The antibody covers a mixed surface of helices, loops and strand ends on an AsnC/Lrp ligand-binding domain protein, a transcription regulator from unclassified Candidatus Altiarchaeales. The helices are rich in acidic side chains, with nonpolar residues among them, and beside them lie an exposed stretch of loop backbone and a pair of lysines. Every structure and binding outcome described here is computed, and none has been measured.

The target sequence is MAKAYLEIDVIAGKEKEVRDALMEINGVKSANLISGQHDVLAVVKGESYEAISESVLGEIGMVKGIKKTTTNFVFD

The starting antibody Fv is VH: EVQLVESGGGLVQPGGSLRLSCAASGFTFSTGWMHWVRQAPGKGLEWVASILVVIDTTSYADSVKGRFTISADTSKNTAYLQMNSLRAEDTAVYYCARIVKYYDDNDTSQPHILYWGQGTLVTVSS VL: DIQMTQSPSSLSASVGDRVTITCRASQSIYNYLAWYQQKPGKAPKLLIYSATSLLSGVPSRFSGSRSGTDFTLTISSLQPEDFATYYCQQNKGPGGRRTFGQGTKVEIK

Computed backbone of the complex, before any changes:
């Protein structure tokens, strides 16, 4: 199993809707509203880093209301 | 208990219109995916349309794009399929369906269709 | 669109036989594949998700396997209640898009 943390910036006022939509995306384990410089932290998993990069992130990119996604692959 | 009940099927002439309804209960309707899947008599399953209700994101099979519209009304916990410009090949039993995620021992999250309604028959015949 | 080519279209088998049904995806779908069973007049029933994971309550004689874009459903010892039509379905998308294989009808010999 491969894993990544996504730091997500969202259009103002859309944070809860984006968090809820992320929870319905294939490979998203969790999504939470957070404080600090990013709006949502998501944990994503897939069978490989390729599956995350192509499929999971591709699906997340289709979610309306996201401004930017920063992907942090987990190696340990 | 999850329940999905389709309604609105019937006999219609080619070029006509019908609106199918899928009344849902037993789960949080406002955030999840809803699907329509059809099966022509004696034939296989064909996915028709999907909606991610919380953000109103829709997808359609090429065979129905431009003619069918999926929508949802969260105040009524109901999904709809508006079918316009109907053709003989649209004759089928129409199921509404709900995707859920399973987590297996490998902690993989994959949505798949777990709950199906009983279906409603649409017949397009002249 | 991702095409799912399922074979055979039908097969005849006896109780106790090992039955193998295959499905090929037109592109990589990773492990985003499900298998369904459908009996006449009934809605489909999920058997296997994530290509190889058995849904709770499904008999252990059902199993799924994968080699690249080729997926296999195996019934190790066919039972009378297993005579049905079986479908694979890709869950990769994109978006909410799903596609089914053409189906395999398993009939009593």
């Amino acid at each position: 199993m491969a894993k990544a943390y996504l730091e997500i910036d969202v259009i103002a006022g859309k944070e809860k809707e984006v968090r809820d939509a992320l929870m319905e995306i294939n490979g998203v384990k969790s999504a939470n509203l957070i404080s600090g410089q990013h709006d949502v932290l998501a944990v994503v998993k897939g069978e490989s880093y390729e599956a995350i990069s192509e499929s999971v992130l591709g699906e997340i990119g289709m979610v309306k209301g996201i401004k930017k996604t920063t992907t942090n692959f987990v190696f340990d | 208990e999850v329940q999905l009940v389709e309604s609105g099927g019937g006999l219609v002439q080619p070029g006509g219109s019908l609106r199918l309804s899928c009344a849902a209960s037993g789960f949080t309707f406002s955030t999840g995916w809803m699907h329509w899947v059809r099966q022509a008599p004696g034939k296989g399953l064909e996915w028709v349309a999907s909606i991610l209700v919380v953000i109103d994101t829709t997808s359609y099979a090429d065979s129905v794009k431009g003619r069918f519209t999926i929508s949802a009304d969260t105040s009524k916990n109901t999904a709809y399929l508006q079918m316009n410009s109907l053709r003989a090949e649209d004759t089928a039993v129409y199921y509404c369906a709900r995707i859920v995620k399973y987590y297996d021992d490998n902690d993989t999250s994959q949505p798949h269709i777990l709950y199906w309604g009983q279906g409603t028959l649409v017949t397009v015949s002249s | 669109d991702i095409q799912m080519t399922q074979s055979p279209s039908s097969l005849s088998a006896s109780v106790g036989d090992r039955v193998t049904i295959t499905c090929r995806a037109s592109q990589s779908i990773y492990n985003y594949l499900a298998w369904y069973q459908q009996k006449p007049g009934k809605a489909p029933k999920l058997l296997i998700y994530s290509a190889t994971s058995l849904l709770s309550g499904v008999p252990s004689r059902f199993s799924g396997s994968r080699s690249g874009t080729d997926f296999t459903l195996t019934i190790s010892s066919l039972q009378p209640e297993d005579f049905a039509t079986y479908y694979c379905q890709q869950n990769k998308g994109p978006g909410g898009r799903r596609t089914f294989g053409q189906g395999t009808k398993v009939e009593i010999k």

Residues are numbered sequentially along each chain, without an antibody numbering scheme. Antibody residues are marked heavy or light, and the others belong to the target. Each mutant is made from the template, meaning the best design so far, and compared with it.

Does replacing heavy Asp107 with Asn enhance predicted affinity over the starting design? No, it is greatly diminished. In CDR-H3, the aspartate lies against Lys29 and forms salt bridges with Lys29 and Lys45. Asparagine has a similar shape but no charge. The mutant cannot be placed reliably on the target, so it is unclear whether the harm comes from losing the aspartate or from introducing the amide. The starting design remains the template.

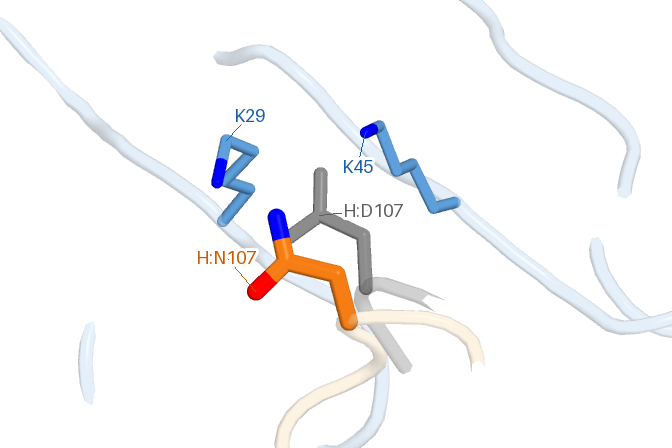
Heavy Asp107 to Asn is shown with the old side chain in gray, the new one in orange, and target Lys29 and Lys45 in blue. These views use one predicted model apiece and draw its polar contacts as dashes; only those that persist from model to model count as bonds in the text.

If we change light Tyr32 to Ala, does predicted binding go down? Yes, it drops sharply. This CDR-L1 tyrosine rests against Asn26 and Ser55, spanning the target's loop and a helix. Alanine is probably too short to do the same, although the mutant yields no dependable complex to inspect. The tyrosine stays.

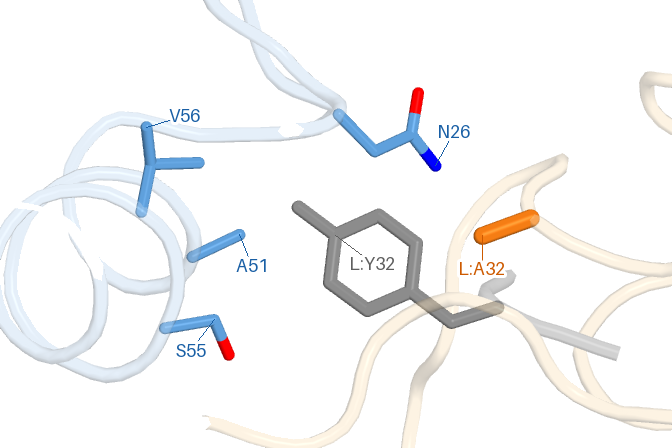
Light Tyr32 to Ala is shown beside target Asn26, Ala51, Ser55 and Val56.

How does the light Tyr32 to Phe mutant bind compared with the template? It is predicted to bind far more weakly. The ring still meets Asn26 and Ser55, while light Tyr30 loses its contact with Ser55 and light Lys92 gains packing against Glu54. These small shifts do not explain so large a loss. The tyrosine hydroxyl seems to matter, though it has no identified hydrogen bond to the target, and the replacement is dropped.

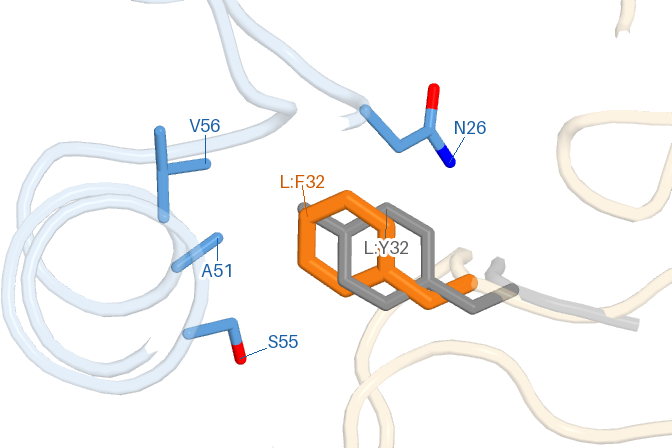
Light Tyr32 to Phe is shown beside target Asn26, Ala51, Ser55 and Val56.

Is there any binding penalty from heavy Thr108 to Val? None; the prediction is a bonus. The CDR-H3 threonine only grazes Met1, whereas valine settles against Gly27 and Lys45. Exchanging a hydroxyl for a methyl preserves the branched shape and probably suits the glycine's exposed surface and the lysine's hydrocarbon stem. Although light Tyr30 loses packing against Glu50 and Glu54, this mutant becomes the template.

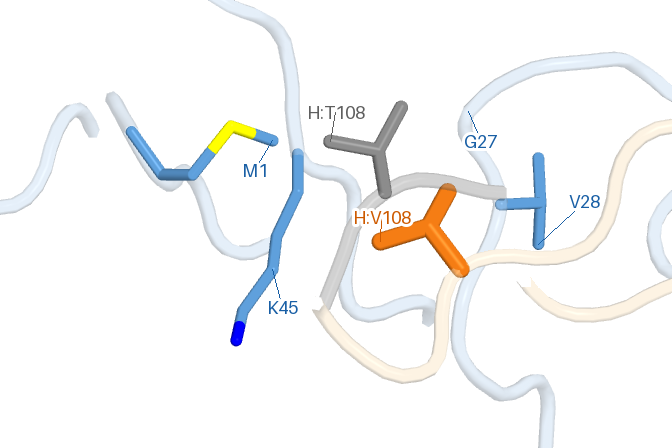
Heavy Thr108 to Val appears with target Met1, Gly27, Val28 and Lys45.

Is binding stronger or weaker after light Pro94 to Tyr? Neither; it is predicted to be about equal. The CDR-L3 proline hardly reaches Glu59 and Met62. Tyrosine lies against both and against Gly58, and hydrogen-bonds to the side chain and backbone of Glu54. Heavy Ile55 also picks up Lys64. The added contacts bring no net gain, perhaps because the loop gives up proline's rigidity, and the template is unchanged.

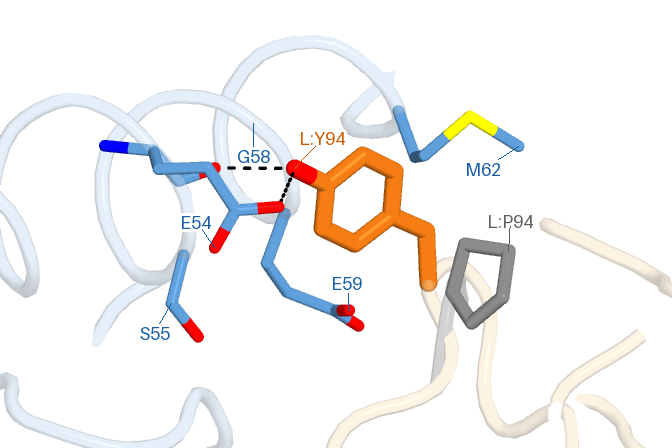
Light Pro94 to Tyr appears with target Glu54, Ser55, Gly58, Glu59 and Met62.

Is heavy Val54 to Lys favourable or unfavourable for binding? Strongly unfavourable, by prediction. This CDR-H2 valine fits against Glu17, Asp20 and Ala21 on one helix. Lysine keeps Glu17 and makes a salt bridge with Asp20, but no longer touches Ala21. Compact nonpolar packing appears to be worth more here than a complementary charge, so valine stays.

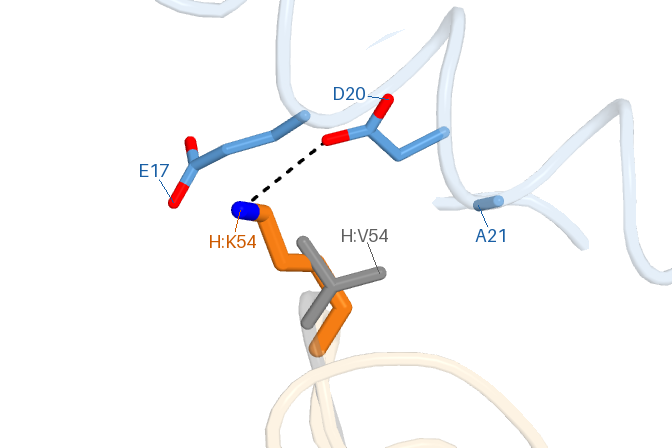
Heavy Val54 to Lys is drawn against target Glu17, Asp20 and Ala21.

Does combining heavy Asp56 to Gly, light Tyr30 to Gly and light Gly95 to Phe enhance affinity? No, predicted affinity is much diminished. In the template, heavy Asp56 in CDR-H2 only brushes Lys64. Light Tyr30 in CDR-L1 covers Glu47, Ala51 and Ser55 and hydrogen-bonds to Glu54, while the backbone of light Gly95 in CDR-L3 bonds to Glu59. No trustworthy arrangement emerges for the mutant. Removing the tyrosine ring or crowding the glycine's site could be responsible, but the effects cannot be separated, and none of the replacements is kept.

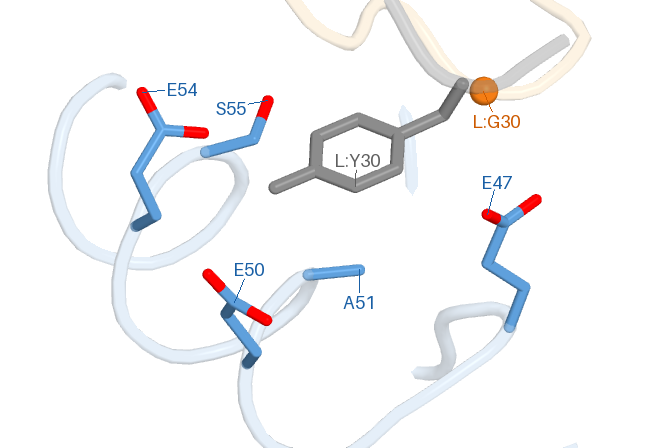
Light Tyr30 to Gly is laid onto the earlier design's pose, beside target Glu47, Glu50, Ala51, Glu54 and Ser55.

If we introduce heavy Pro111 to Leu, does predicted binding go down? No, it goes up. The CDR-H3 proline touches Glu24 and Asn26. Leucine lies against Glu24 and Ile25, and its backbone hydrogen-bonds to Asn26. Nearby, heavy Asp107 gains a salt bridge with Lys45, heavy Val108 reaches Gly46, and heavy Ser109 bonds to the backbone of Gly27. Removing proline frees a backbone NH and may let the whole loop seat better. This mutant is the new template.

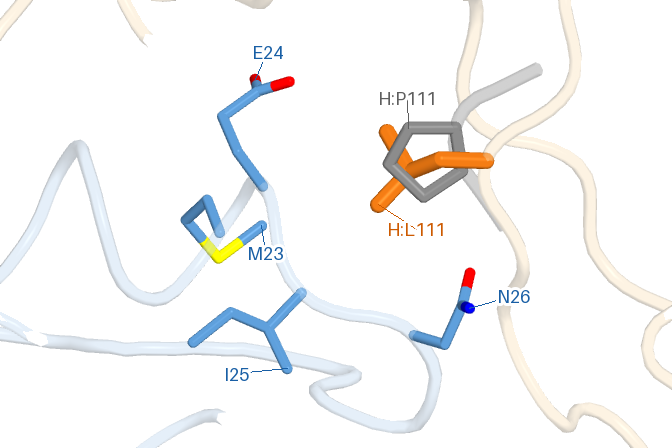
Heavy Pro111 to Leu is shown with target Met23, Glu24, Ile25 and Asn26.

How does a mutant with heavy Trp33 to Arg, heavy Lys101 to Glu and light Lys92 to Arg compare with the template? It is expected to bind much more weakly. Heavy Trp33 in CDR-H1 ordinarily hydrogen-bonds to the backbone of Glu24, and heavy Lys101 in CDR-H3 to that of Met23 and Val28. Light Lys92 in CDR-L3 forms a salt bridge with Glu54. Glutamate cannot donate hydrogen bonds to backbone carbonyls as lysine does, which is one possible cause. However, the mutant's placement is uncertain and no replacement is tested alone. All are discarded.

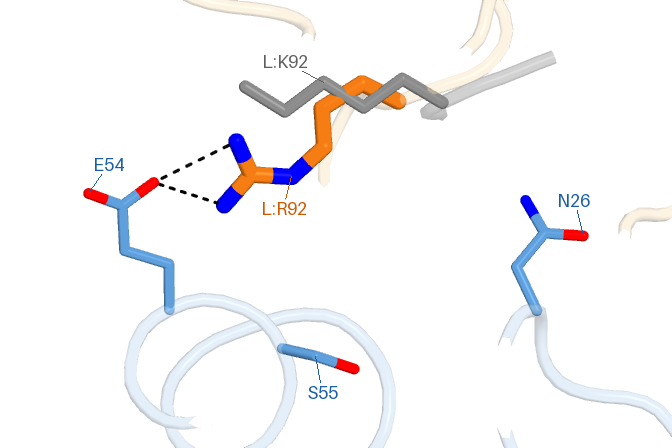
Light Lys92 to Arg is shown with target Asn26, Glu54 and Ser55.

Does heavy Asp107 to Gly carry a binding penalty? None is predicted, and no bonus either. Glycine gives up the salt bridges to Lys29 and Lys45 and only skims the latter, while heavy Ser109 loses a hydrogen bond to the Gly27 backbone. The charge therefore looks dispensable in this template. Glycine's flexibility may compensate in a way asparagine cannot, or the remodelled loop may depend less on this position. The aspartate is retained.

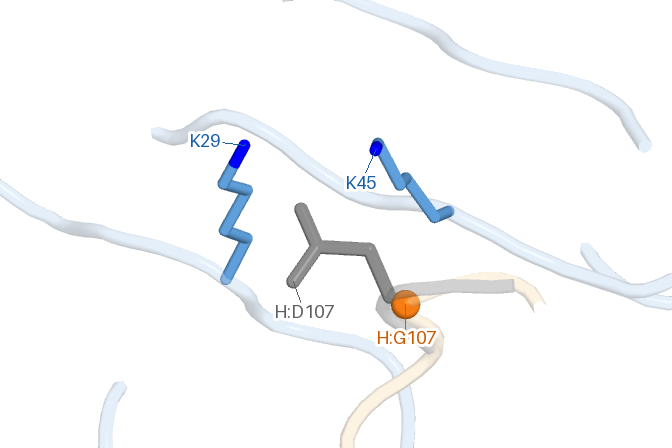
Heavy Asp107 to Gly is drawn beside target Lys29 and Lys45.

Which word fits binding after heavy Val53 to Ile, stronger or weaker? Neither; the two are modelled as about equal. Neither side chain makes lasting contact with the target from this CDR-H2 position, so the extra carbon probably has nothing to engage. Heavy Ser109 again loses a bond to the Gly27 backbone without evident cost. The template stands.

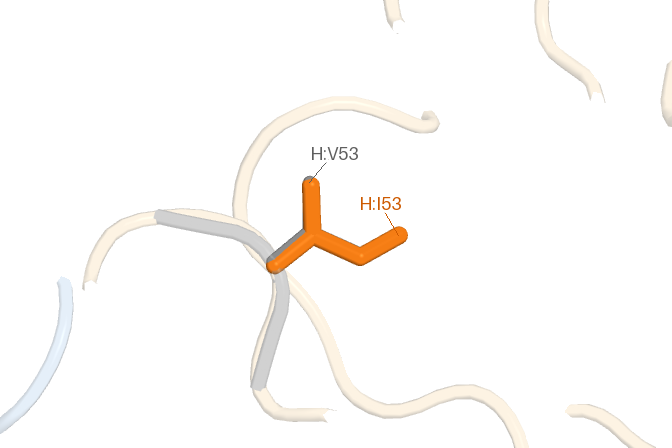
Heavy Val53 to Ile is shown with no target residue close enough to draw.

Is heavy Thr57 to Leu favourable or unfavourable? Neither; it looks neutral for predicted binding. The CDR-H2 threonine has no persistent partner on the target, while leucine reaches Met62. The two nonpolar side chains are well matched, but that contact alone seems too little to matter, and the template is left as it is.

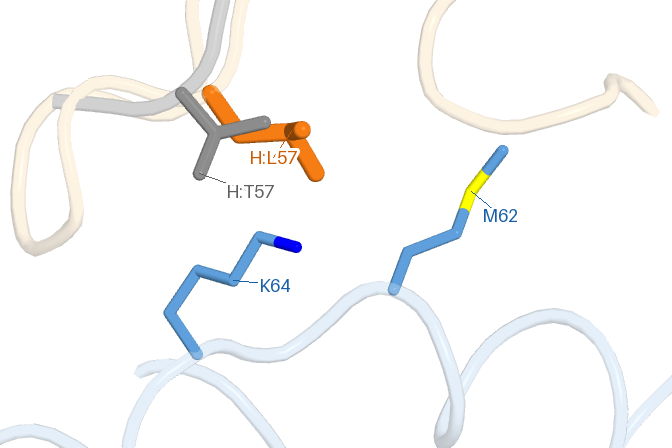
Heavy Thr57 to Leu appears beside target Met62 and Lys64.

Is affinity enhanced by heavy Val54 to Ala, heavy Asp107 to Ser and light Tyr32 to Lys together? No, computed affinity is greatly diminished. Heavy Ala54 loses Ala21 and scarcely reaches Glu17 and Asp20. Heavy Ser107 trades the salt bridges for a faint touch on Lys45, and light Lys32 only brushes Asn26 and Ser55, where tyrosine sits against Asn26. The single mutants make heavy Val54 and light Tyr32 plausible sources of the loss, without settling the matter. Nothing is carried forward.

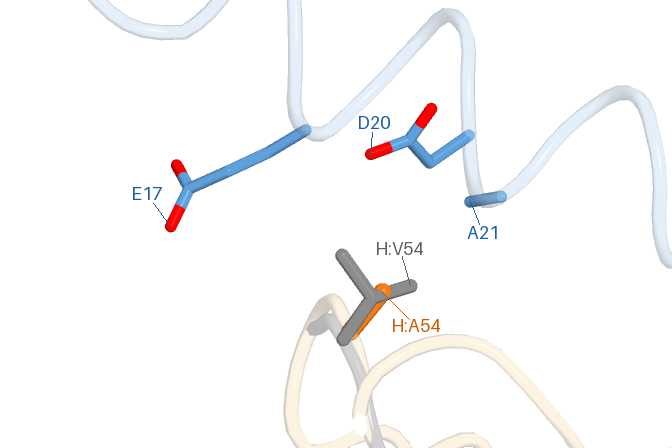
Heavy Val54 to Ala is drawn against target Glu17, Asp20 and Ala21.

If we combine heavy Thr57 to Leu, heavy Ile99 to Thr and heavy Asn106 to Gln, does binding go down? No, it is predicted to go up. Heavy Leu57 again reaches Met62. In CDR-H3, heavy position 99 has no stable target contact before or after, and heavy Gln106 rests on Met1 as the asparagine does. Heavy Ser109 loses a bond to the Gly27 backbone. Since the leucine is neutral alone, the gain seems to need at least one of its companions, but the contacts do not show why. All three enter the template.

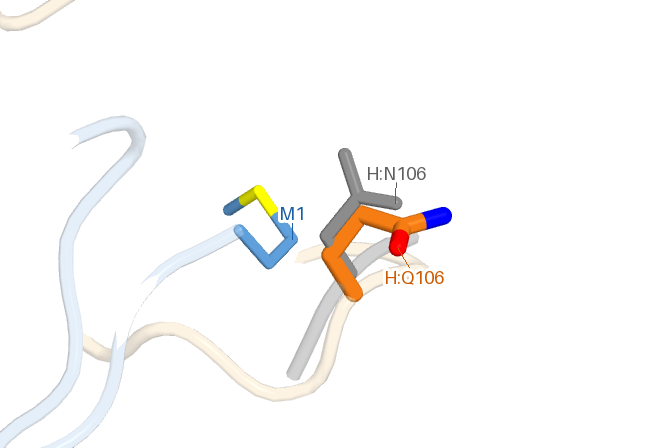
Heavy Asn106 to Gln is shown next to target Met1.

How does the heavy Leu111 to Ile mutant bind? In the prediction, much as the template does. Isoleucine loses Ile25 but preserves the packing against Glu24 and the backbone hydrogen bond to Asn26. This suggests that the backbone matters more here than the exact branching of the side chain. Leucine stays.

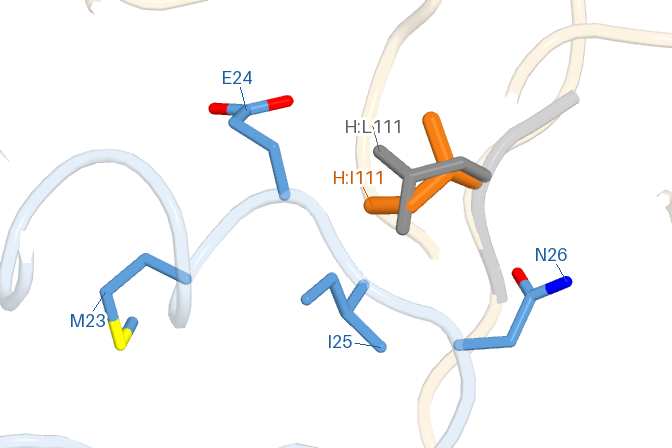
Heavy Leu111 to Ile is shown with target Met23, Glu24, Ile25 and Asn26.

Is there a binding penalty from heavy Gly32 to Thr, heavy Leu52 to Val and heavy Gln110 to Thr? Yes, a large one is predicted. Before and after, heavy position 32 in CDR-H1 only grazes Glu24, and heavy position 110 in CDR-H3 only grazes Asn26. In CDR-H2, heavy Leu52 lies against Ala21 and Glu24, but the shorter valine holds neither, and heavy Val54 loses Asp20 and Ala21. Heavy Lys101 gains packing against Met23, and heavy Tyr103 meets Lys29 and bonds to its backbone. A loosened hold on the helix may outweigh these gains, though no single replacement can be blamed. The mutant is set aside.

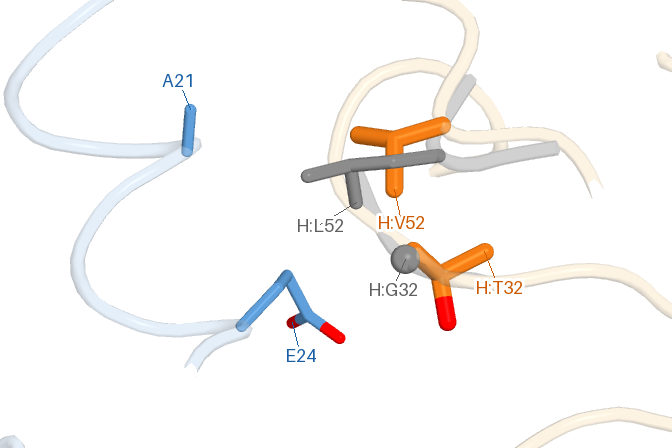
Heavy Leu52 to Val and heavy Gly32 to Thr appear with target Ala21 and Glu24.

The best design overall carries heavy Thr57 to Leu, Ile99 to Thr, Asn106 to Gln, Thr108 to Val and Pro111 to Leu, all in the same chain, with the light chain unchanged. It is predicted to bind far better than the starting design, and its interface is modelled with confidence.

Its sequence is VH: EVQLVESGGGLVQPGGSLRLSCAASGFTFSTGWMHWVRQAPGKGLEWVASILVVIDLTSYADSVKGRFTISADTSKNTAYLQMNSLRAEDTAVYYCARTVKYYDDQDVSQLHILYWGQGTLVTVSS VL: DIQMTQSPSSLSASVGDRVTITCRASQSIYNYLAWYQQKPGKAPKLLIYSATSLLSGVPSRFSGSRSGTDFTLTISSLQPEDFATYYCQQNKGPGGRRTFGQGTKVEIK

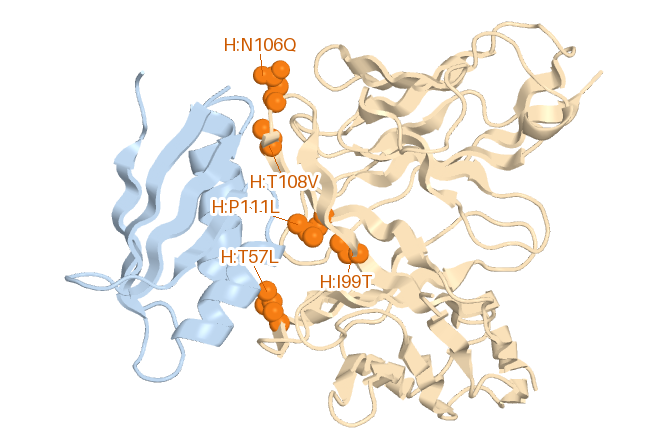
The final complex is shown with the target in pale blue, the antibody in pale orange, and the side chains that differ from the start as orange spheres.

Against this target, the predictions favour a CDR-H3 that follows the backbone from Met23 to Val28. Heavy Lys101 and heavy Ser109 supply hydrogen bonds there, joined by heavy Trp33 from CDR-H1. Heavy position 108 does better with a small nonpolar side chain, and heavy position 111 with leucine or isoleucine, whose backbone can bond to Asn26. The helix around Ala21 suits aliphatic packing from heavy Leu52, heavy Val54 and heavy Ile55. Light position 32 prefers a full tyrosine against Asn26, while light Tyr30, light Lys92 and light Gly95 engage Glu54 and Glu59, although their individual worth is untested.

The predictions argue against lysine at heavy position 54, against alanine or even phenylalanine at light position 32, and against combinations that strip away helix packing or backbone hydrogen bonds. Heavy position 107 accepts glycine in the improved loop, yet asparagine fares badly in the original one. Extra contacts toward Met62, from light position 94 or heavy position 57, are tolerated but bring no predicted gain on their own.